Designing a nanobody against a rotifer papain-family protein

How does a binder grip a surface made mostly of loops and rich in charged and polar side chains? Water already solvates such groups well, so a binder must repay the cost of displacing it. That is the problem at this site on the peptidase C1A papain C-terminal domain-containing protein from Bdelloidea.

Target sequence: MTQAAGLAFLVNRKTGSRHRINDVKLGKESSDLPKFSTVRRYTTQELPPSVDLREFMTPVEDQEQMGSCVANALAGAYEFLVKKNSGQHIDFSRLFIYYNARIQDGEQEDDLEDQGTYITSAIEALKKIGCCKEELHPYREAYVNHKPPQPCYLEAAKYRISEGMQLKIDLEEMKACLAQGYPFAFGLKIFESFAKAEENNRGRVPMPTDRDKSSDEEPGWHAMLAVGYSDLSECFIVRNSWGATWVSTVHRLLKF

Starting nanobody (VHH): QVQLQESGGGLEQAGDSLRLSCAASGLIVSKFHMGWFRQAPGKEREFVAYIEAFGGDTYYTNSVKGRFTISRDNAKNTVYLQMNSLKPEDTAVYYCARGRGFRSIRKPEDVKYWGQGTQVTVSS

Predicted starting complex, target first:
């Protein structure tokens, strides 16, 4: 897999498909968000053998060539919550989330670049500003760095989340979050082998190969949404933002 | 407006120590990967060191490992490069850099904002 100058893509050399990566910013996300552990209701013994939240998920979306994986994941999470609580399918503006998350990162309004954002910044933007519907700020590459018009902000004020929570990178806590009915956004280091889920692995992400681990190229980071798990398969069920024809299941982040 | 201002450069003897400072305004240094590059006459700008956002790990080019230390003072919004055991080949203009924030800083194209540079000259 190769990177273009200043931008990173995962290229499937067999099909020629290109998917944007390195669109989640890395760092210690020591945020002010409350910890999920304070509201956890499941002990290890009480965890169900599987959870599948896909019933309330909205249709999978495609981030296309933009570095908006965080915004795609969080739009999906928020759409899930609205659908679960009210039955309503709202299509939230991914570019509205992406723009305001980058402002929360500390980027300058008149010097934005399409280079990704922090998950915690997107959560803060959803809490403080909210999100408008995608019809008001459509998903177009020409808009990626444009400040949304004022009517978008007026609508967004009606759709704010009350609180986000942070999870430990801990298998049992992550499963408990899903068992309690909450999808969660996460960043994952991905390798060339990740592209094989597109081809013939039925959406299963293969474990990194020795070739992946020995590559001199820096691995890419990508944000997705966890929406379930299965103890039988020892995997999380994840929603990616590379379109409906991409079926992805991430093999367990931690061995059982 | 983002501004990175380097200071502390000068003329030193081989084996001496020198500390460079990069005072930032218009950004919070703890939220971004911050780094140092250097450019010798007739050469391309090359990576020296960077420190990750949020308290982060530090990384160095091989020729400076064990001699140079990058650090950050969040209260002063300042990044430092402590340069010990200076060699004549360390002679260059040193530039403070803020990364694009999502990946390591290794090449000039990884940098979004540069300082104006400070000259370090090491005589034998």
């Amino acid at each position: 897999m190769t990177q273009a100058a200043g931008l990173a893509f995962l290229v499937n050399r067999k099909t020629g498909s290109r998917h944007r990566i390195n669109d989640v910013k890395l760092g210690k996300e020591s945020s002010d968000l409350p910890k999920f552990s304070t509201v956890r209701r499941y002990t290890t013994q009480e965890l169900p053998p599987s959870v599948d939240l896909r019933e309330f998920m909205t249709p999978v979306e495609d981030q296309e060539q933009m570095g908006s994986c965080v915004a795609n994941a969080l739009a999906g999470a928020y759409e899930f919550l609205v659908k679960k609580n009210s039955g309503q399918h709202i299509d939230f503006s991914r570019l509205f989330i992406y723009y305001n998350a980058r402002i929360q990162d500390g980027e300058q309004e008149d010097d934005l670049e399409d280079q990704g954002t922090y998950i915690t910044s997107a959560i803060e933007a959803l809490k403080k500003i909210g999100c408008c519907k995608e019809e008001l700020h459509p998903y177009r590459e020409a808009y990626v760095n444009h400040k949304p018009p004022q009517p978008c902000y007026l609508e967004a004020a009606k759709y704010r989340i009350s609180e986000g929570m942070q999870l430990k990178i801990d298998l049992e806590e992550m499963k408990a979050c899903l068992a309690q009915g909450y999808p969660f956004a996460f960043g994952l280091k991905i390798f060339e082998s990740f592209a094989k889920a597109e081809e013939n692995n039925r959406g299963r992400v293969p474990m990194p190969t020795d070739r992946d681990k020995s590559s001199d190229e820096e691995p890419g980071w990508h944000a997705m949404l966890a929406v379930g798990y299965s103890d039988l398969s020892e995997c999380f069920i994840v929603r990616n933002s590379w379109g409906a024809t991409w079926v992805s299941t991430v093999h367990r982040l931690l061995k059982f | 407006q983002v501004q990175l201002q380097e200071s502390g450069g000068g003329l030193e003897q081989a084996g001496d120590s020198l500390r460079l400072s990069c005072a930032a305004s218009g950004l919070i240094v703890s939220k971004f990967h911050m780094g140092w590059f250097r450019q010798a006459p007739g050469k391309e700008r090359e990576f020296v060191a960077y420190i990750e956002a949020f308290g982060g790990d530090t990384y160095y080019t091989n020729s400076v490992k064990g001699r140079f230390t990058i650090s950050r003072d969040n209260a002063k919004n300042t990044v430092y490069l402590q340069m010990n055991s200076l060699k004549p080949e360390d002679t260059a203009v040193y530039y403070c850099a803020r990364g694009r924030g999502f990946r390591s800083i290794r090449k000039p194209e990884d940098v979004k904002y540069w300082g104006q540079g400070t000259q370090v000259t090491v005589s034998s």

All structures and binding effects here are predicted rather than measured, and they may be mistaken. Numbering runs sequentially along each chain, not by an antibody scheme. Each mutant is built on, and compared with, the best design so far. Initially that is the starting nanobody, which has no reliably modelled position on the target.

1. Does F54Y+G101P+R103N weaken or strengthen the predicted association? Result: It weakens it. The edits add a hydroxyl in CDR2, and stiffen the backbone and remove a positive charge in CDR3. Neither design docks convincingly, so contacts cannot explain the difference. The starting design stays.

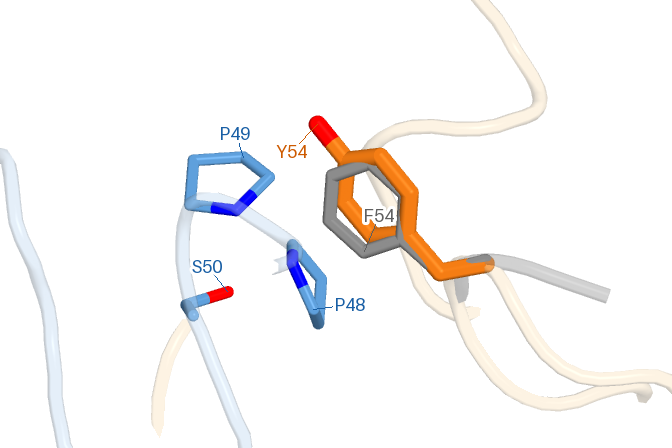
F54Y near target Pro48, Pro49 and Ser50, with the old binder laid onto the new pose (old side chain gray, new one orange, target residues blue). Dashes in these pictures mark polar contacts in a single prediction; the text counts only contacts that most of the models share.

2. What happens to affinity when F102I is introduced? Result: Predicted affinity rises. The binder now takes a defined position, with its CDR3 Ile102 resting against target Asp23, Val24 and Lys25. A compact, branched hydrocarbon probably fits this stretch better than an aromatic ring. F102I is carried forward.

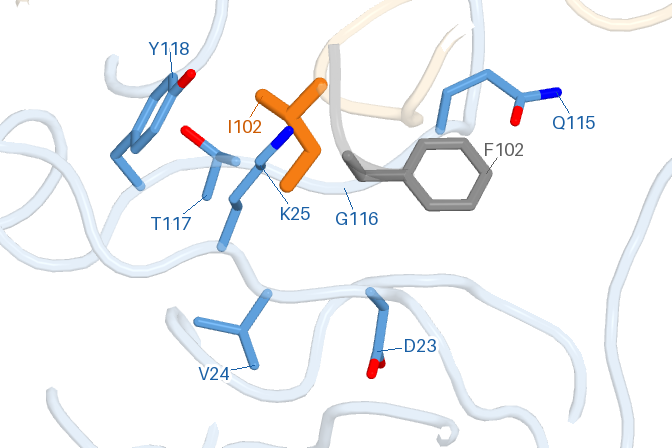
F102I with target Asp23, Val24, Lys25 and Tyr118.

3. Where does F32L+F54G stand relative to the best design so far? Result: Ahead, in predicted binding. In CDR1, Phe32 lies against target Gly106 and Glu107, while Leu32 keeps only Gly106. In CDR2, Phe54 leans on target Glu29, while Gly54 just grazes Lys28 and Glu29. Binder Lys31 gains a backbone hydrogen bond to target Lys28 and contact with Asp105 and Gly106. Shedding bulk may let the loops settle closer, though neither edit can be credited alone. Both are kept.

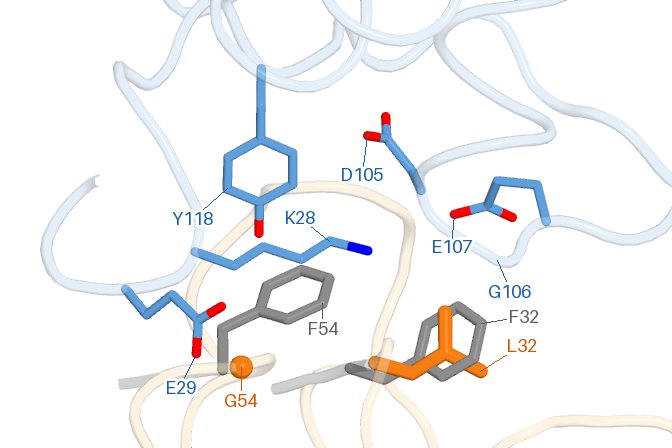
F32L+F54G with target Lys28, Glu29, Gly106 and Glu107.

4. Consider G101A. Does it raise, lower or preserve binding? Result: It lowers predicted binding sharply. The backbone of binder Gly101 hydrogen-bonds to target Glu107, and with alanine the binder has no dependable placement. The loop may need glycine's flexibility here, or lack room for even a methyl group.

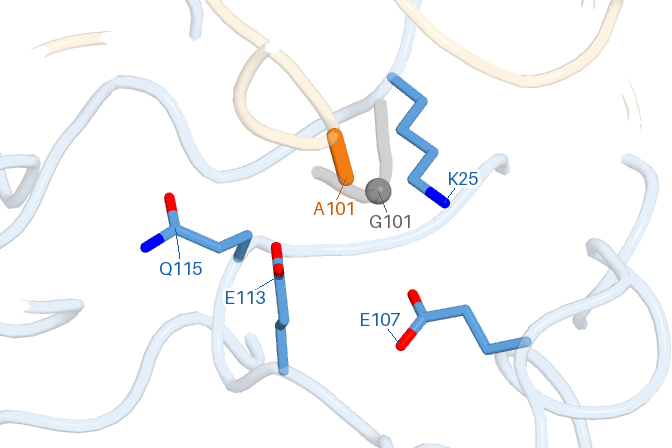
G101A with target Lys25, Glu107, Glu113 and Gln115.

5. How does G26S+I102H+S104F change binding? Result: It severely erodes modelled binding. Beforehand, binder Gly26 makes a backbone hydrogen bond to target Gln108, and binder Ser104 brushes target Lys25. Binder Ile102 nestles against two target segments, Asp23 to Lys25 and Gly116 to Tyr118, its backbone bonding to Lys25. The mutant cannot be placed reliably. Polar histidine may suit that niche poorly, but any of the edits could be responsible.

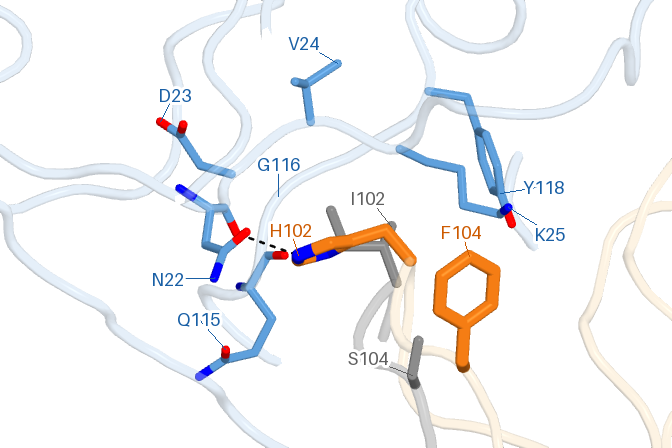
I102H+S104F with target Asp23, Val24, Lys25 and Tyr118.

6. Suppose a binder must at least match the best design so far. Does D110N clear that bar? Result: No, it is predicted to fall short. Asp110 in CDR3 has no lasting target contact, and Asn110 only skims target Gly6. Elsewhere, binder Val2 leaves target Gln108, and binder His33 loses its hydrogen bond to target Lys25. The effect seems indirect, perhaps through loop shape.

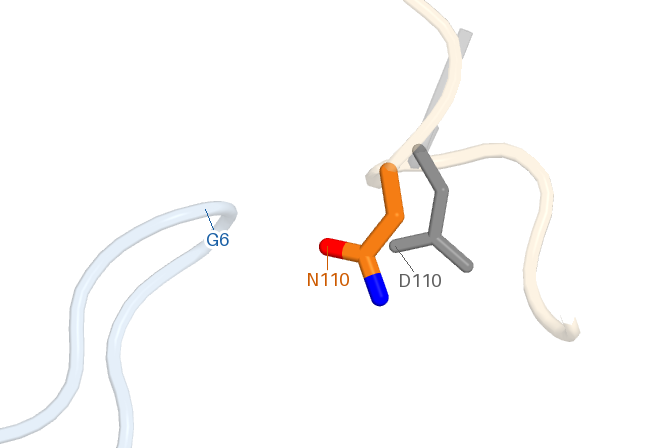
D110N with target Gly6.

7. Does R100K+G101T+I102Q weaken or strengthen the association? Result: It greatly weakens the predicted association. Binder Arg100 forms a salt bridge with target Glu113 and lies against Gln115. Changing it along with its neighbours, the flexible Gly101 and the hydrophobic Ile102, leaves no credible docking. The glycine edit might suffice, given G101A, but the effects cannot be separated.

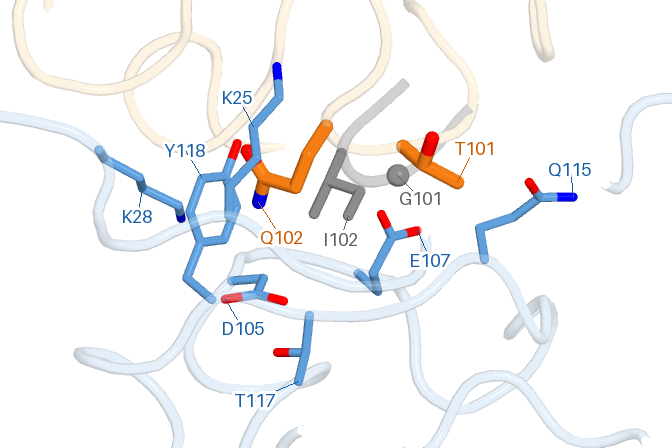
G101T+I102Q, laid onto the earlier design's pose, with target Lys25, Glu107, Thr117 and Tyr118.

8. What happens to affinity with L27Q+A53P+R100Y? Result: Computed affinity falls steeply. Before the edits, binder Leu27 lightly touches target Gln108, and binder Ala53 rests on target Lys28. Afterwards, the binder's position is uncertain. Tyrosine cannot reproduce the salt bridge from binder Arg100 to target Glu113, and proline may distort CDR2, so several causes are plausible.

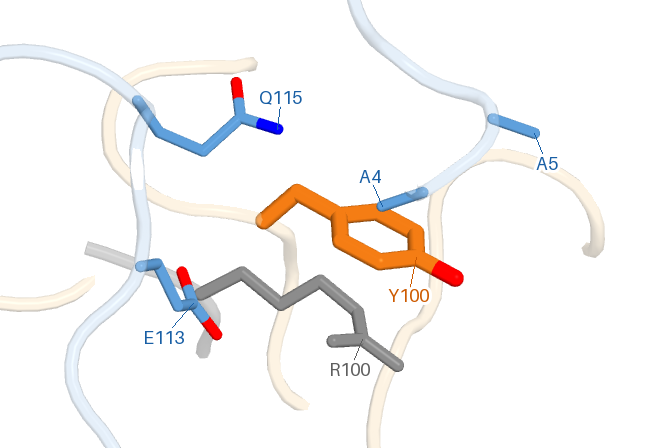
R100Y with target Ala4, Ala5, Glu113 and Gln115.

9. Where does R103W stand against the best design so far? Result: Far behind, as modelled. Binder Arg103 lies against target Gly6 and hydrogen-bonds to its backbone, whereas the mutant finds no convincing fit. A flexible hydrogen-bond donor probably suits this stretch of backbone better than a bulky, rigid ring.

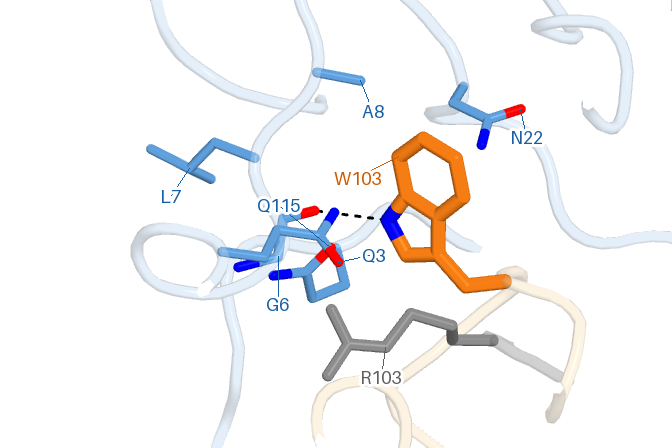
R103W with target Gly6, Leu7, Asn22 and Gln115.

10. Consider G101D. Is binding raised, lowered or preserved? Result: Predicted binding is much lower. The arrangement in which binder Gly101 bonds to target Glu107 gives way to an uncertain one. Repulsion between acids could contribute, but neutral alanine also fares badly, so crowding or lost flexibility is the simpler inference.

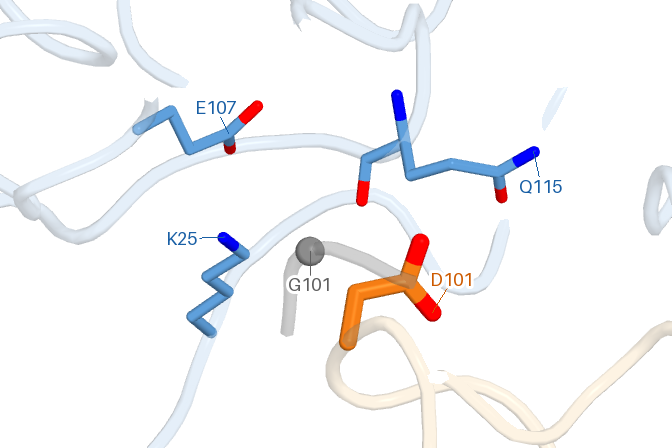
G101D with target Lys25, Glu107 and Gln115.

11. Briefly, how does K31S+L32Q+G54S change binding? Result: It erodes expected binding heavily. Binder Lys31 sits against target Asp105 and Gly106, binder Leu32 also meets Gly106, and binder Gly54 skims target Lys28 and Glu29. No trustworthy complex emerges for the mutant. Shortening one CDR1 side chain and making the next polar may spoil their packing, although no edit is isolated.

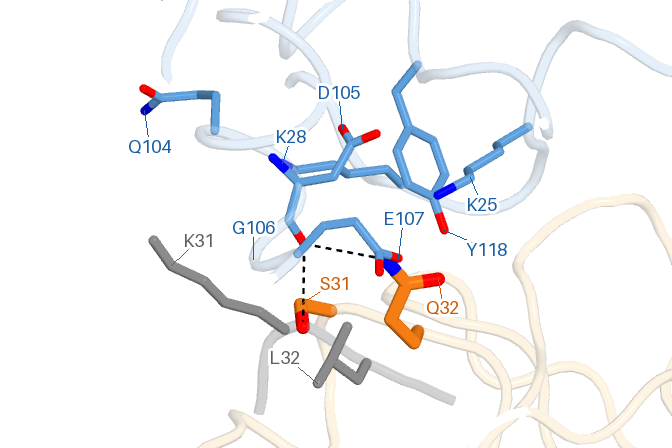
K31S+L32Q with target Lys28, Gln104, Asp105 and Gly106.

12. Is A53G+G55S+R98K at least as good as the best design so far? Result: Yes, and it is predicted to surpass it. Binder Gly53 gives up alanine's contact with target Lys28 and just reaches Tyr118. Binder Ser55 rests against target Lys28, replacing glycine's backbone-to-backbone hydrogen bond. In CDR3, Lys98 keeps arginine's salt bridge with target Glu107 but drops its hydrogen bond to Gln108. Elsewhere, binder Glu52 and Asp57 gain salt bridges with target Lys25 and Lys28, respectively, and binder Lys31 bonds to the backbone of target Gln104. Hydrogen bonds from binder Lys31, His33 and Gly101 to target Lys28, Lys25 and Glu107, respectively, disappear. Better charge pairing in CDR2 plausibly outweighs those losses. The edits are carried forward as a set.

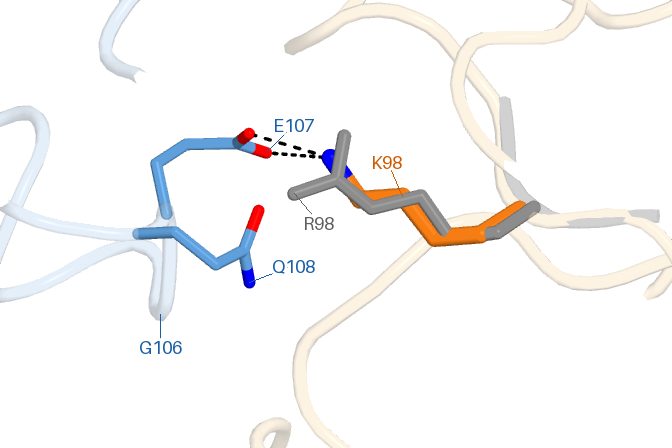
R98K with target Gly106, Glu107 and Gln108.

13. Does L32I weaken or strengthen the association? Result: Neither, as predicted binding is about the same. Both isomers lie against target Gly106, which suggests that either branching pattern fits, although binder Tyr113 loses contact with target Gln108. The binder keeps Leu32.

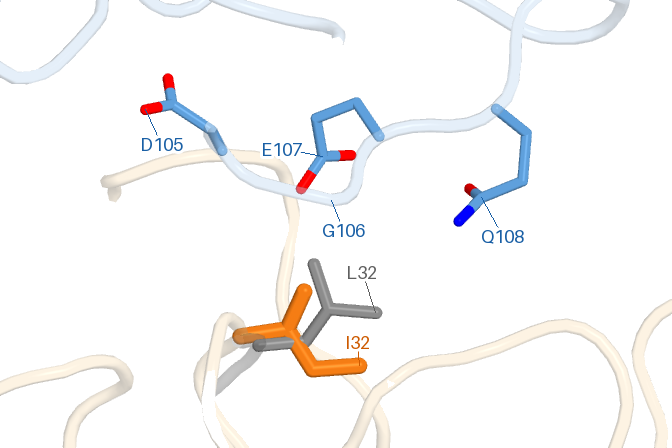
L32I with target Asp105, Gly106, Glu107 and Gln108.

14. What happens to affinity when D110N is introduced into the updated design? Result: Predicted affinity falls. Neither side chain contacts the target steadily, yet binder Lys31 and Ser104 lose their hydrogen bonds to target Gln104 and Lys25, respectively, and binder Arg103 loses its packing against target Gly6. Again, the aspartate may help organize the binder itself.

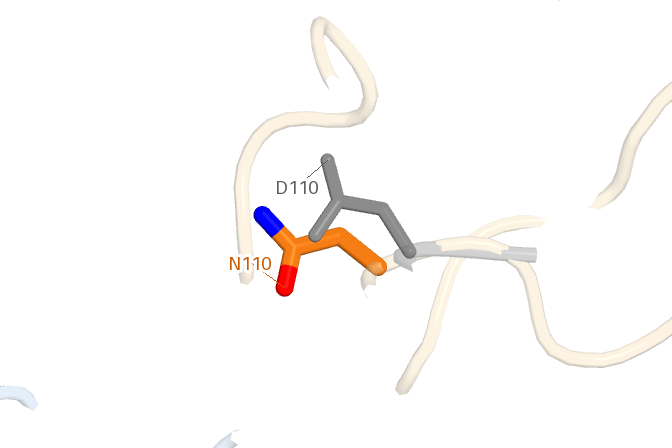
D110N, with no target residue close enough to draw.

15. Where does D110N+Y113H stand relative to the best design so far? Result: Behind, in computed binding. In CDR3, His113 keeps tyrosine's hydrogen bond to target Asp111 but leans on that residue instead of Gln108, while binder Asn110 grazes target Gly6. Gains include a salt bridge from binder Lys112 to target Asp111, but binder Val2, Lys31 and Ser55 lose contacts with target Gln108, Gln104 and Lys28, respectively. Y113H apparently fails to offset D110N.

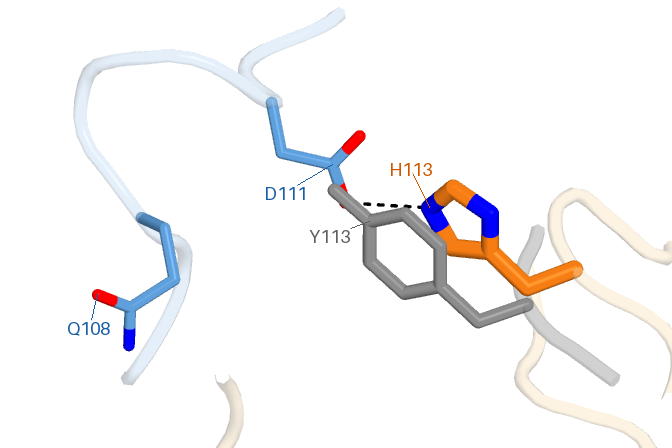
Y113H with target Gln108 and Asp111.

16. Consider H33N+D110N+Y113H. Does it raise, lower or preserve binding? Result: It lowers modelled binding. His33 in CDR1 brushes target Lys25 and Tyr118, whereas Asn33 has no stable target partner. Binder Asn110 and His113 behave as in the previous mutant, and the same contacts are lost elsewhere. Binder Lys112 gains salt bridges with target Asp111 and Glu113, and binder Ile102 a backbone bond to target Lys25, so new polar contacts do not guarantee improvement.

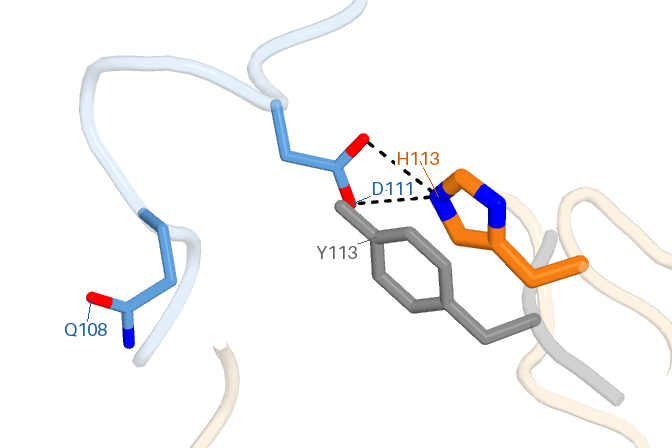
Y113H in the triple mutant, with target Gln108 and Asp111.

17. Does H33N+D110N meet the standard of the best design so far? Result: No, its predicted binding falls short. Binder Asn33 keeps only histidine's faint contact with target Tyr118, and binder Asn110 makes no steady contact. As with D110N alone, binder Arg103 loses packing against target Gly6, and binder Ser104 its bond to target Lys25. D110N could therefore account for the decline.

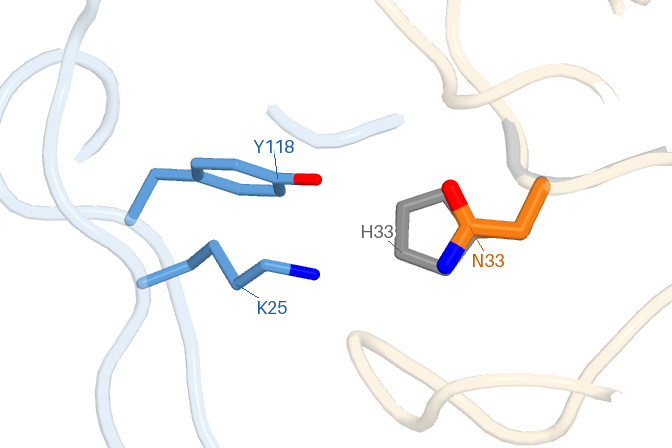
H33N with target Lys25 and Tyr118.

The best design overall is mutant 12, which carries F32L+A53G+F54G+G55S+R98K+F102I. It is predicted to bind far better than the start, and its interface is modelled with moderate confidence.

Final sequence: QVQLQESGGGLEQAGDSLRLSCAASGLIVSKLHMGWFRQAPGKEREFVAYIEGGSGDTYYTNSVKGRFTISRDNAKNTVYLQMNSLKPEDTAVYYCAKGRGIRSIRKPEDVKYWGQGTQVTVSS

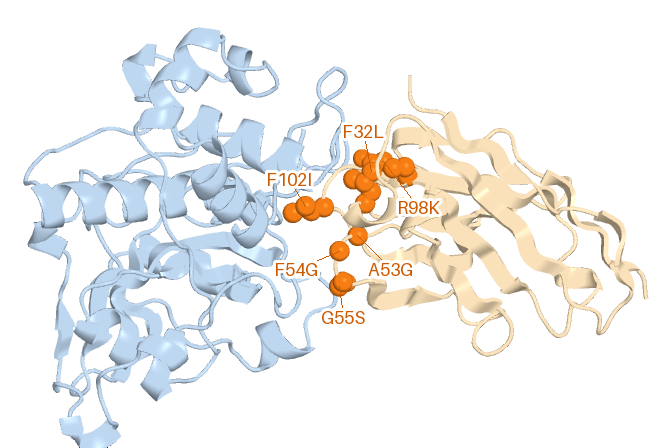
The whole final complex, with the target pale blue, the binder pale orange and the side chains that differ from the start as orange spheres.

The predictions favor a compact hydrophobic anchor surrounded by matched charges. The anchor is binder Ile102, set against target Asp23 to Lys25 and Gly116 to Tyr118. It is flanked by binder Gly101, where no replacement tried is tolerated, and Arg103, which bonds to the backbone of target Ala5 and Gly6.

Positive binder side chains meet the target's acids: Lys98 and Lys112 pair with target Glu107, and Arg100 with target Glu113. Acidic binder Glu52 and Asp57 answer target Lys25 and Lys28, supported by binder Ser104 and Ser55. Binder Lys31 and an aliphatic residue at position 32 cover target Gln104 to Gly106, while binder Val2 and Tyr113 meet target Gln108. Small residues at binder positions 53 to 55 are favored, though only tested in combinations.

The changes to avoid in the binder, by these predictions, are adding a side chain at 101, placing a bulky aromatic at 102 or 103, and probably making 102 polar. They also favor keeping binder Asp110 over asparagine, even though it has no steady contact with the target.